# Shaping a minibinder against TusB

The target is TusB, a sulfurtransferase complex subunit from candidate-phyla bacteria.

Target sequence: MAGVLHLLKGDRPSVAMATIARQVQAGDEVTVALLHGAPAPSLPASVRVHRVPDDVSYDQLLELIFHADQVITW

Starting binder, 84 residues: QPFIFRFSKSSGSKEEEIKLFKEYAKFFEELIKKAKDSEEVQLAKKLFKILFERFKKEGKLSPEQIQKFVKAMIILEALVEEFQ

Folding the sequences together gives this model.
């Protein structure tokens, strides 16, 4: 089980959604951090979604980065 | 273009990881001097400030913690390099 963190700024939501769906289907543990102003895409229920800095501080975002096995920026 | 980074274990010594972190930090500082201002650059600068303040306590950090700092620097540089 791999921990995957996606950083979304809203530029490529359909490609990001497809990638996330495949990772969830593969059994990965997926977290999404929405950068300020990014719209929330439609995501599987198992995906944890946070808004930066509204829900998750910059300090907490660093912790997410520290603990992920894979980080993807969009 | 998405940036994808996968992390694997490092067996480097604490001293080697500290040196690597300092090299990445120096490169990041040069990079932001030339970078076009953007939300990504502003985010990277905020995270770098936090990360560097934690790094100043390096005598209290484990080798694993320093490796995580190197990992974070790579991500911050990717956030800045969207036009590189």
């Amino acid at each position: 089980m791999a921990g995957v963190l996606h950083l979304l700024k809203g530029d490529r939501p359909s490609v990001a959604m497809a990638t996330i769906a495949r990772q969830v289907q593969a059994g990965d543990e997926v977290t999404v951090a929405l950068l300020h102003g990014a719209p929330a895409p439609s995501l599987p229920a198992s995906v944890r979604v946070h808004r930066v800095p509204d829900d998750v501080s910059y300090d907490q975002l660093l912790e997410l980065i520290f603990h992920a096995d894979q980080v993807i920026t969009w | 273009q998405p940036f994808i980074f996968r992390f694997s274990k490092s067996s480097g010594s604490k001293e080697e990881e500290i040196k690597l972190f300092k090299e990445y930090a120096k490169f990041f500082e040069e990079l932001i001097k030339k970078a076009k201002d953007s939300e990504e650059v502003q985010l990277a600068k905020k995270l770098f400030k936090i990360l560097f303040e934690r790094f100043k306590k390096e005598g209290k950090l484990s080798p694993e913690q320093i490796q995580k700092f190197v990992k974070a620097m790579i991500i911050l540089e990717a956030l800045v390099e969207e036009f590189q």

The binder's first strand and the loop after it pair with the target's backbone at Asp69, Val71 and Thr73. Its second and third helices cover a target helix bearing Tyr58, Leu61, Leu62, Ile65 and Phe66, with salt bridges at the margins.

All structures and binding changes here are computed predictions, unconfirmed by measurement. Substitutions always refer to the binder, and each round modifies the current lead and is compared with it.

## The rim of the interface

Problem: Phe5 pairs with target Val71, Glu40 forms a salt bridge with target Lys9, and Arg54 bridges to target Asp59 and Glu63. How does Phe5→Tyr/Glu40→Asp/Arg54→Lys look for binding?

Solution: Promising; predicted binding improves, and this becomes the current lead. Tyr5 keeps the pairing, Lys54 bridges only to Asp59, and Asp40 keeps Lys9 while adding a hydrogen bond to target His36. The shorter acid may fit better, though its contribution is not isolated.

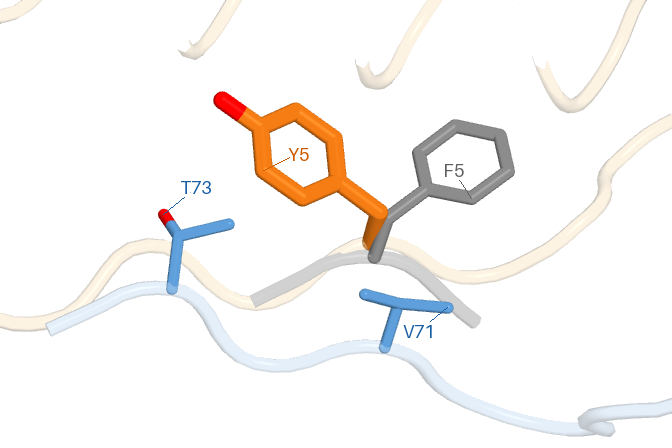
Phe5→Tyr beside target Val71 and Thr73, with the old side chain gray, the new one orange and target residues blue. These views use one predicted model apiece and draw its polar contacts as dashes; the text goes by what most predictions agree on, which may be fewer bonds.

Problem: Neither Gly12, in a loop, nor Glu82, on the third helix, steadily touches the target. Should Gly12→Lys/Glu82→Gln go into affinity maturation?

Solution: Yes; it is predicted to boost binding and becomes the current lead. Lys12 makes no lasting contact, but Gln82 hydrogen-bonds to target Thr73, including its backbone. An amide can donate hydrogen bonds where a carboxylate cannot, which may explain the gain.

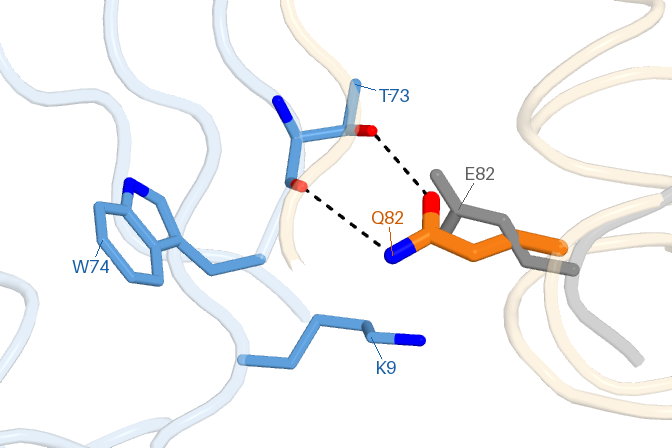
Glu82→Gln near target Lys9, Thr73 and Trp74.

## The helical face and the paired strand

Problem: Leu43 rests against target Leu35, His36 and Tyr58, and Ala72 against target Phe66. Does the Leu43→Phe/Ala72→Pro variant lose affinity?

Solution: Yes, predicted affinity falls sharply. Phe43 additionally reaches target Leu61, but Pro72 shifts to Leu62 and Ile65, and binder Phe69 loses Phe66. Proline may distort the third helix, or the larger ring may crowd the interface.

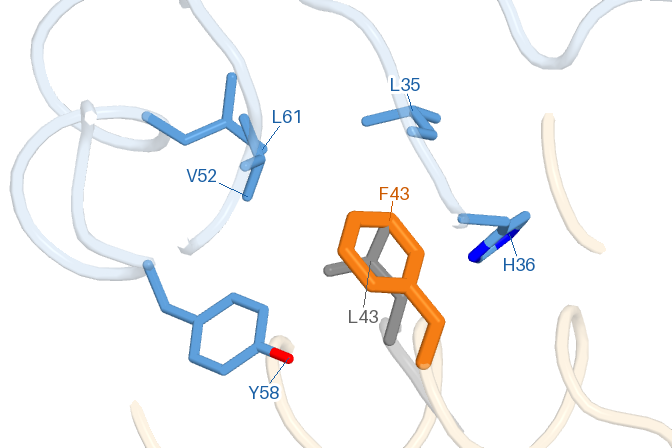
Leu43→Phe among target Leu35, His36, Tyr58 and Leu61.

Problem: Ile4, on the strand, lies against target Gln70 and Ile72, while Glu15, on the first helix, has no steady partner. How does Ile4→Thr/Glu15→Ala look?

Solution: Poor; modelled binding deteriorates. Thr4 keeps both neighbours and Ala15 stays clear of the target, so the contacts leave the decline unexplained.

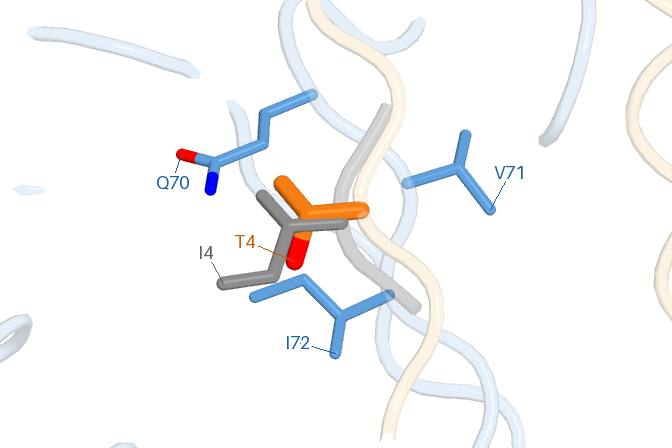
Ile4→Thr beside target Gln70, Val71 and Ile72.

Problem: Ile4 still touches target Gln70 and Ile72, and Glu39, on the second helix, touches target His36. Should Ile4→Thr/Glu39→Pro go forward?

Solution: Optional; predicted binding seems unaffected, and the current lead stays. Both new residues keep their partners. Threonine, branched like isoleucine, suits a strand, which casts suspicion on Glu15→Ala in the previous round.

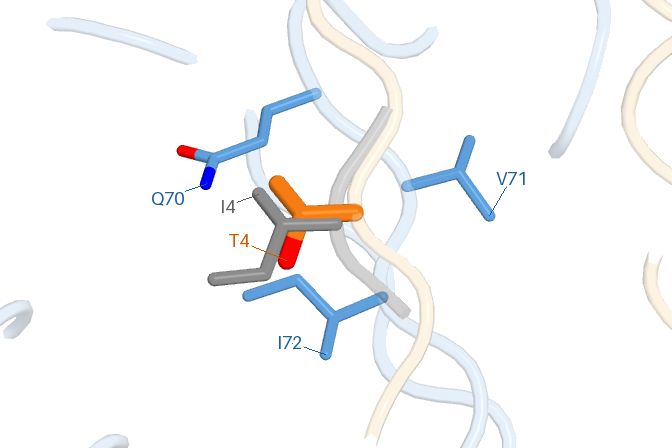
Ile4→Thr against target Gln70 and Ile72.

Problem: Glu39 meets target His36, and Phe83, at the end of the third helix, leans on target Lys9. Does Glu39→Pro/Phe83→Ser cost affinity?

Solution: No, it gains predicted affinity and becomes the current lead. Pro39 keeps His36, Ser83 leaves the target, and binder Gln82 gains a hydrogen bond to Lys9. Removing the ring may make room for that bond, while proline is often comfortable near a helix's start.

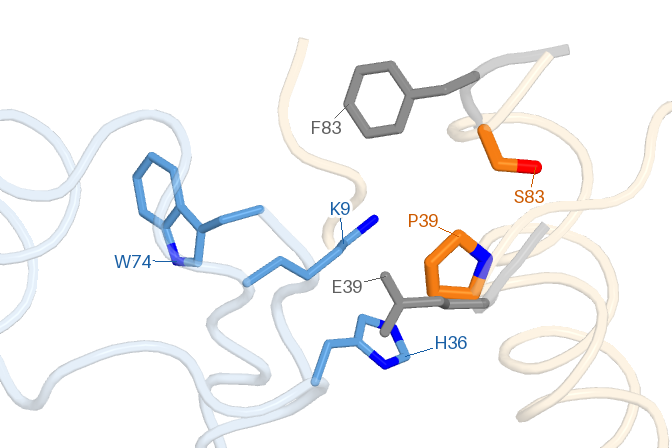
Glu39→Pro and Phe83→Ser near target Lys9, His36 and Trp74.

Problem: Ile4 contacts target Gln70 and Ile72, and Phe69 sits against target Phe66. How does Ile4→Thr/Phe69→Tyr look?

Solution: Unremarkable, with predicted binding essentially unchanged, so it is not kept. Both retain their partners, although binder Ile50 loses target Asp59. Tyrosine presumably preserves the aromatic packing.

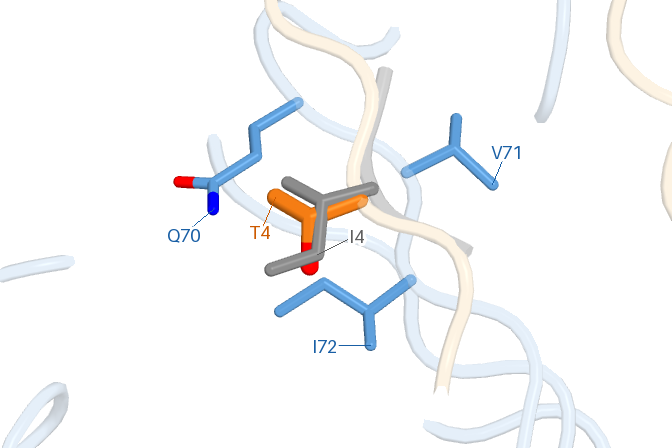
Ile4→Thr alongside target Gln70, Val71 and Ile72.

## Around target Tyr58, Ile65 and Phe66

Problem: Tyr5 pairs with target Val71, and Ile75 nestles against target Ile65 and Val71. Should Tyr5→Lys/Ile75→Met be adopted?

Solution: No; it is predicted to undermine binding severely. Lys5 loses the pairing, Met75 trades Val71 for target Leu7, and binder Leu79 and Gln82 lose contacts with Thr73. Both substitutions border Val71, so either could unsettle the junction of strand and helix.

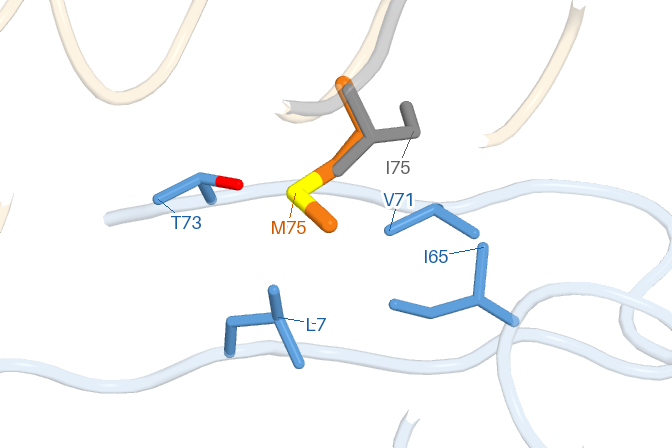
Ile75→Met among target Leu7, Ile65, Val71 and Thr73.

Problem: Lys46 lies along target Tyr58 and hydrogen-bonds to it, Phe69 touches target Phe66, and Val70 has no steady target contact. Does Lys46→His/Phe69→Tyr/Val70→Gln lose affinity?

Solution: Yes, the predicted loss is large. No reliable bound arrangement emerges, so new contacts cannot be read. Tyr69 was tolerated earlier, pointing toward the other substitutions or the combination.

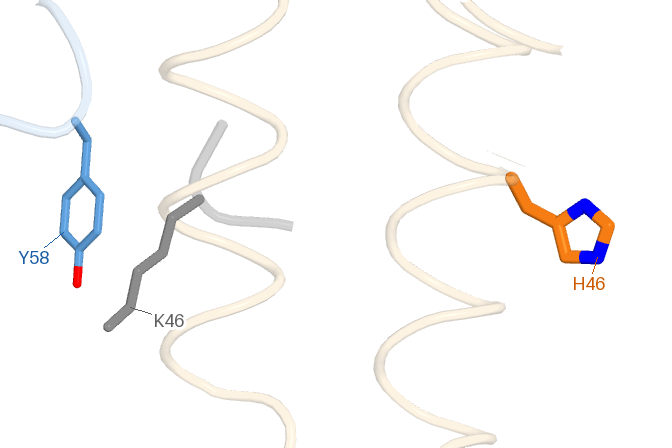
Lys46→His beside target Tyr58, with the variant overlaid on the earlier design's pose.

Problem: Lys46 engages target Tyr58, while Lys71 touches target Ile65 and hydrogen-bonds to the backbone of Ile65 and Ala68. How does Lys46→His/Lys71→Ala look?

Solution: Unremarkable; computed binding holds, and the current lead stands. His46 still rests on Tyr58 and Ala71 loses contact, while binder Lys68 gains a hydrogen bond to Phe66's backbone, perhaps compensating. Both original lysines' hydrogen bonds appear dispensable, and Val70→Gln becomes the previous round's likelier culprit.

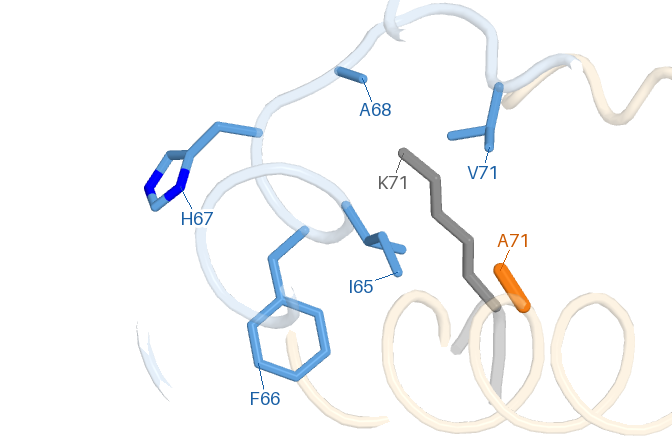
Lys71→Ala near target Ile65, Phe66 and Ala68.

Problem: Leu47 fits among target Tyr58, Leu61 and Leu62, and Ile75 against target Ile65 and Val71. Should Leu47→Val/Ile75→Phe go into maturation?

Solution: No; predicted binding suffers badly, and the complex cannot be placed with confidence. Valine might underfill one hydrophobic site while phenylalanine overfills the other, but that is inference from size alone.

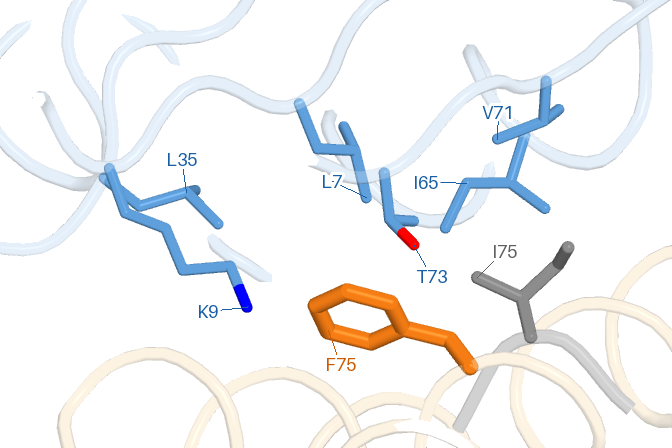
Ile75→Phe near target Leu7, Ile65 and Val71, with the variant overlaid on the earlier design's pose.

Problem: Leu51 presses on target Phe66, and Lys71 bonds to the backbone of target Ile65 and Ala68. Does Leu51→Tyr/Lys71→Met lose affinity?

Solution: Yes, modelled affinity drops steeply. Tyr51 moves from Phe66 to target Leu62, and Met71 touches Ile65 and Phe66 without hydrogen bonds. Since alanine was tolerated at 71, the bulky tyrosine or methionine's added packing is more suspect than the missing bonds.

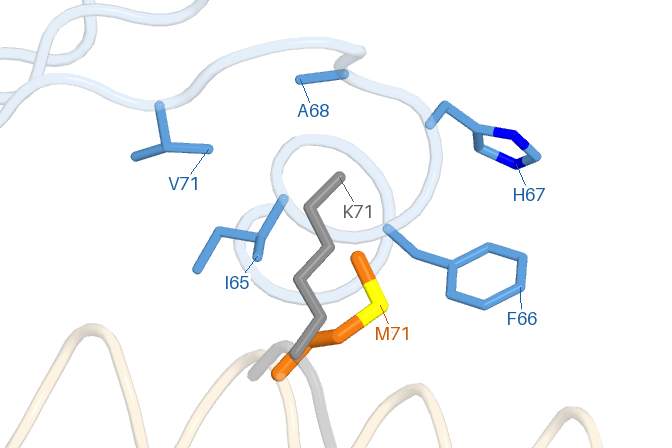
Lys71→Met beside target Ile65, Phe66 and Ala68.

## The strand edge and the second helix

Problem: Ile4 meets target Gln70 and Ile72, whereas Ser8, in a loop, and Ala25, on the first helix, have no steady partners. How does Ile4→Thr/Ser8→Lys/Ala25→Val look?

Solution: Unremarkable; predicted binding is about the same, and nothing is carried forward. Thr4 keeps its contacts and the others make none, consistent with an undisturbed interface.

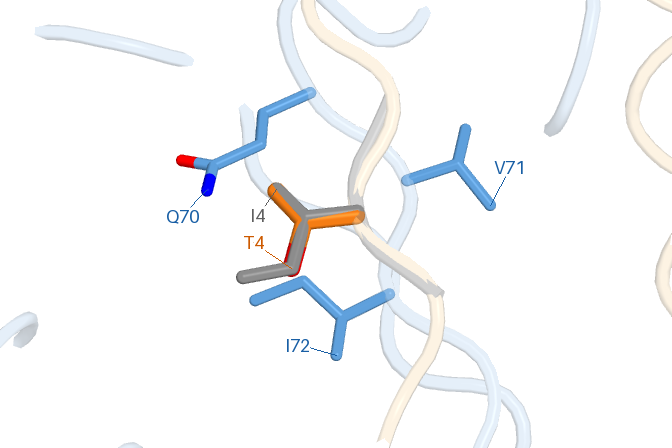
Ile4→Thr next to target Gln70 and Ile72.

Problem: Leu47 contacts target Tyr58, Leu61 and Leu62, and Lys68 contacts target Phe66. Should Leu47→Phe/Lys68→Glu be taken up?

Solution: No; it is expected to weaken binding greatly. Both keep their partners, but binder Ile50 loses Tyr58 and Asp59. The ring may wedge the helices apart, or the new negative charge may suit this acidic region poorly.

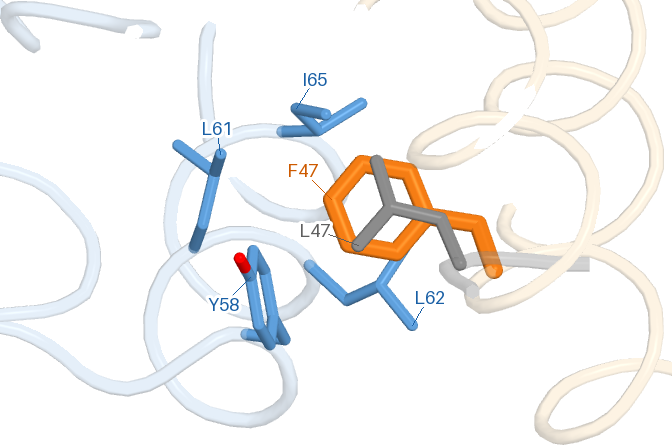
Leu47→Phe among target Tyr58, Leu61, Leu62 and Ile65.

Problem: Pro39 touches target His36, Lys54 now bridges to target Asp59 and Glu63 and touches Phe66, and binder Ile66 has no steady partner. Does Pro39→Glu/Lys54→Arg/Ile66→Leu lose affinity?

Solution: No, predicted affinity is preserved, and the current lead remains. Glu39 keeps His36, Arg54 keeps both salt bridges, and Leu66 stays off the target. Undoing two earlier substitutions costs little, hinting that their companions drove those gains.

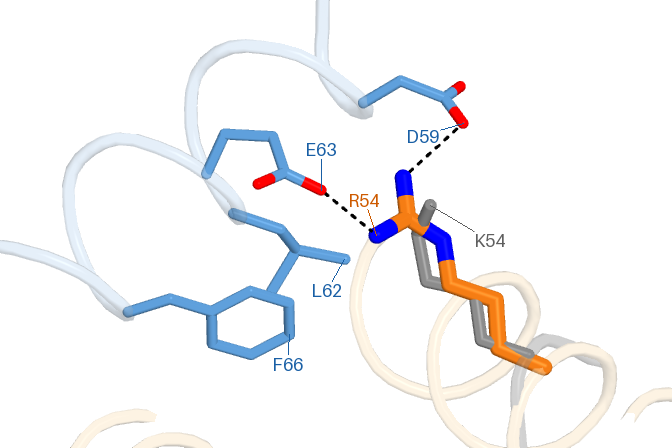
Lys54→Arg near target Asp59, Glu63 and Phe66.

Problem: Tyr5 and Phe7 pair with target Val71 and Asp69, Phe7 also leans on Asp69, and Lys71 engages target Ile65 and Ala68. How does Tyr5→Phe/Phe7→Leu/Lys71→Leu look?

Solution: Very poor; computed binding deteriorates markedly. The backbone pairing survives, but Leu7 no longer leans on Asp69, Leu71 only grazes Ile65, and binder Gln82 loses target Lys9. Phe5 paired normally at the start, so the leucines seem likelier causes.

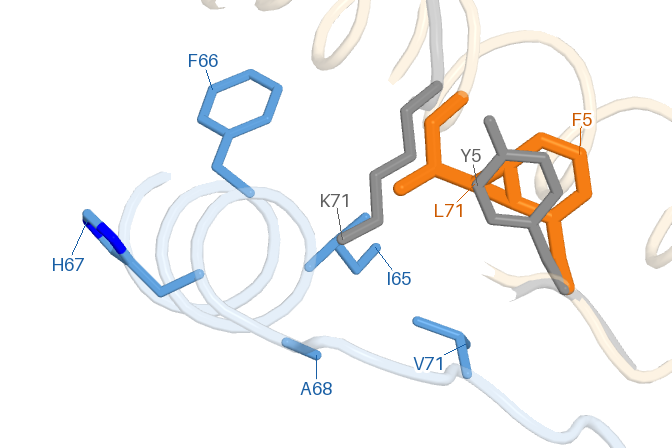
Lys71→Leu and Tyr5→Phe near target Ile65, Ala68 and Val71.

Problem: Phe3 pairs with target Thr73, and Ile50 covers target Tyr58, Asp59 and Leu62. Should Phe3→Gln/Ile50→Val go forward?

Solution: Optional; modelled binding seems unaffected, and it is set aside. Gln3 keeps the pairing, probably because that bond uses only backbone atoms. The shorter Val50 gives up Tyr58, and binder Gln82 loses target Lys9, without evident cost.

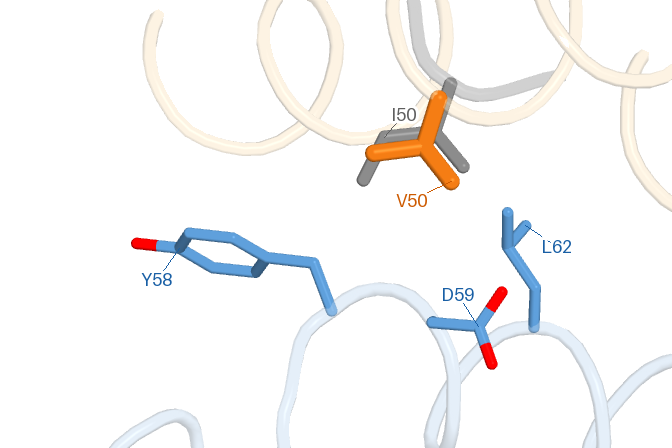
Ile50→Val beside target Tyr58, Asp59 and Leu62.

Problem: Phe3 and Phe7 hold the ends of the pairing, at target Thr73 and Asp69. Does Phe3→Leu/Phe7→Leu lose affinity?

Solution: Yes, predicted affinity is lost. Neither leucine steadily contacts the target, and binder Pro2 and Ile4 also let go. Position 3 tolerated glutamine and both Leu7 variants fared poorly, suggesting that Phe7 helps seat the strand.

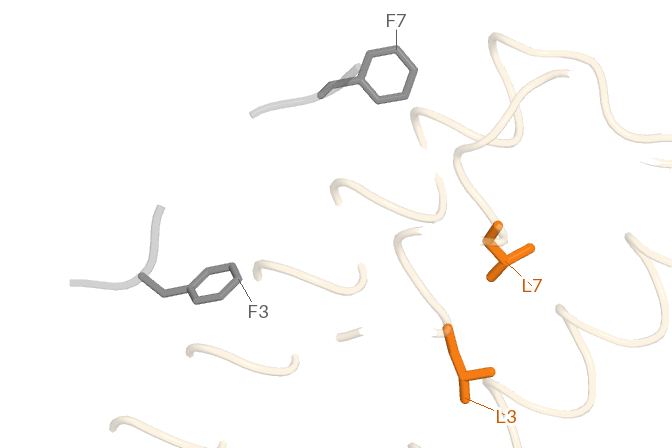
Phe3→Leu and Phe7→Leu, with the old binder overlaid on the new pose and no target residue close enough to draw.

## The whole interface

The best design comes from round six and carries Phe5→Tyr/Gly12→Lys/Glu39→Pro/Glu40→Asp/Arg54→Lys/Glu82→Gln/Phe83→Ser. Its predicted binding is far better than the start's, with a confidently modelled interface.

Final sequence: QPFIYRFSKSSKSKEEEIKLFKEYAKFFEELIKKAKDSPDVQLAKKLFKILFEKFKKEGKLSPEQIQKFVKAMIILEALVEQSQ

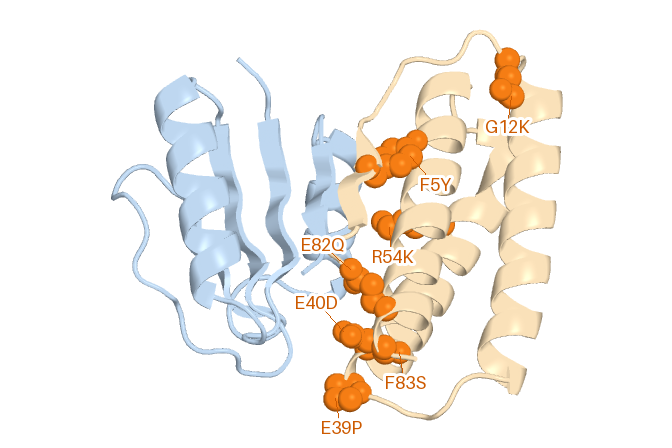
The final complex, with the target pale blue, the binder pale orange and side chains that differ from the start as orange spheres.

The predictions favor a binder whose positions 3, 5 and 7 pair with target Thr73, Val71 and Asp69, with aromatic side chains at 5 and 7. Over the target's hydrophobic face they favor medium aliphatic residues, binder Leu43, Leu47, Leu51 and Ile75, with small Ala72 and an aromatic 69 against target Phe66. At the rim they favor Asp40 toward target Lys9 and His36, a positive charge at 54 toward Asp59 and Glu63, and Gln82 toward Thr73, followed by a small residue.

Binder positions 3, 4, 39, 46 and 50 appear to allow some variation. Although never tested singly, the changes to avoid are resizing the central aliphatic residues, proline at 72, lysine at 5, leucine at 7, glutamate at 68, glutamine at 70 and larger hydrophobic residues at 71.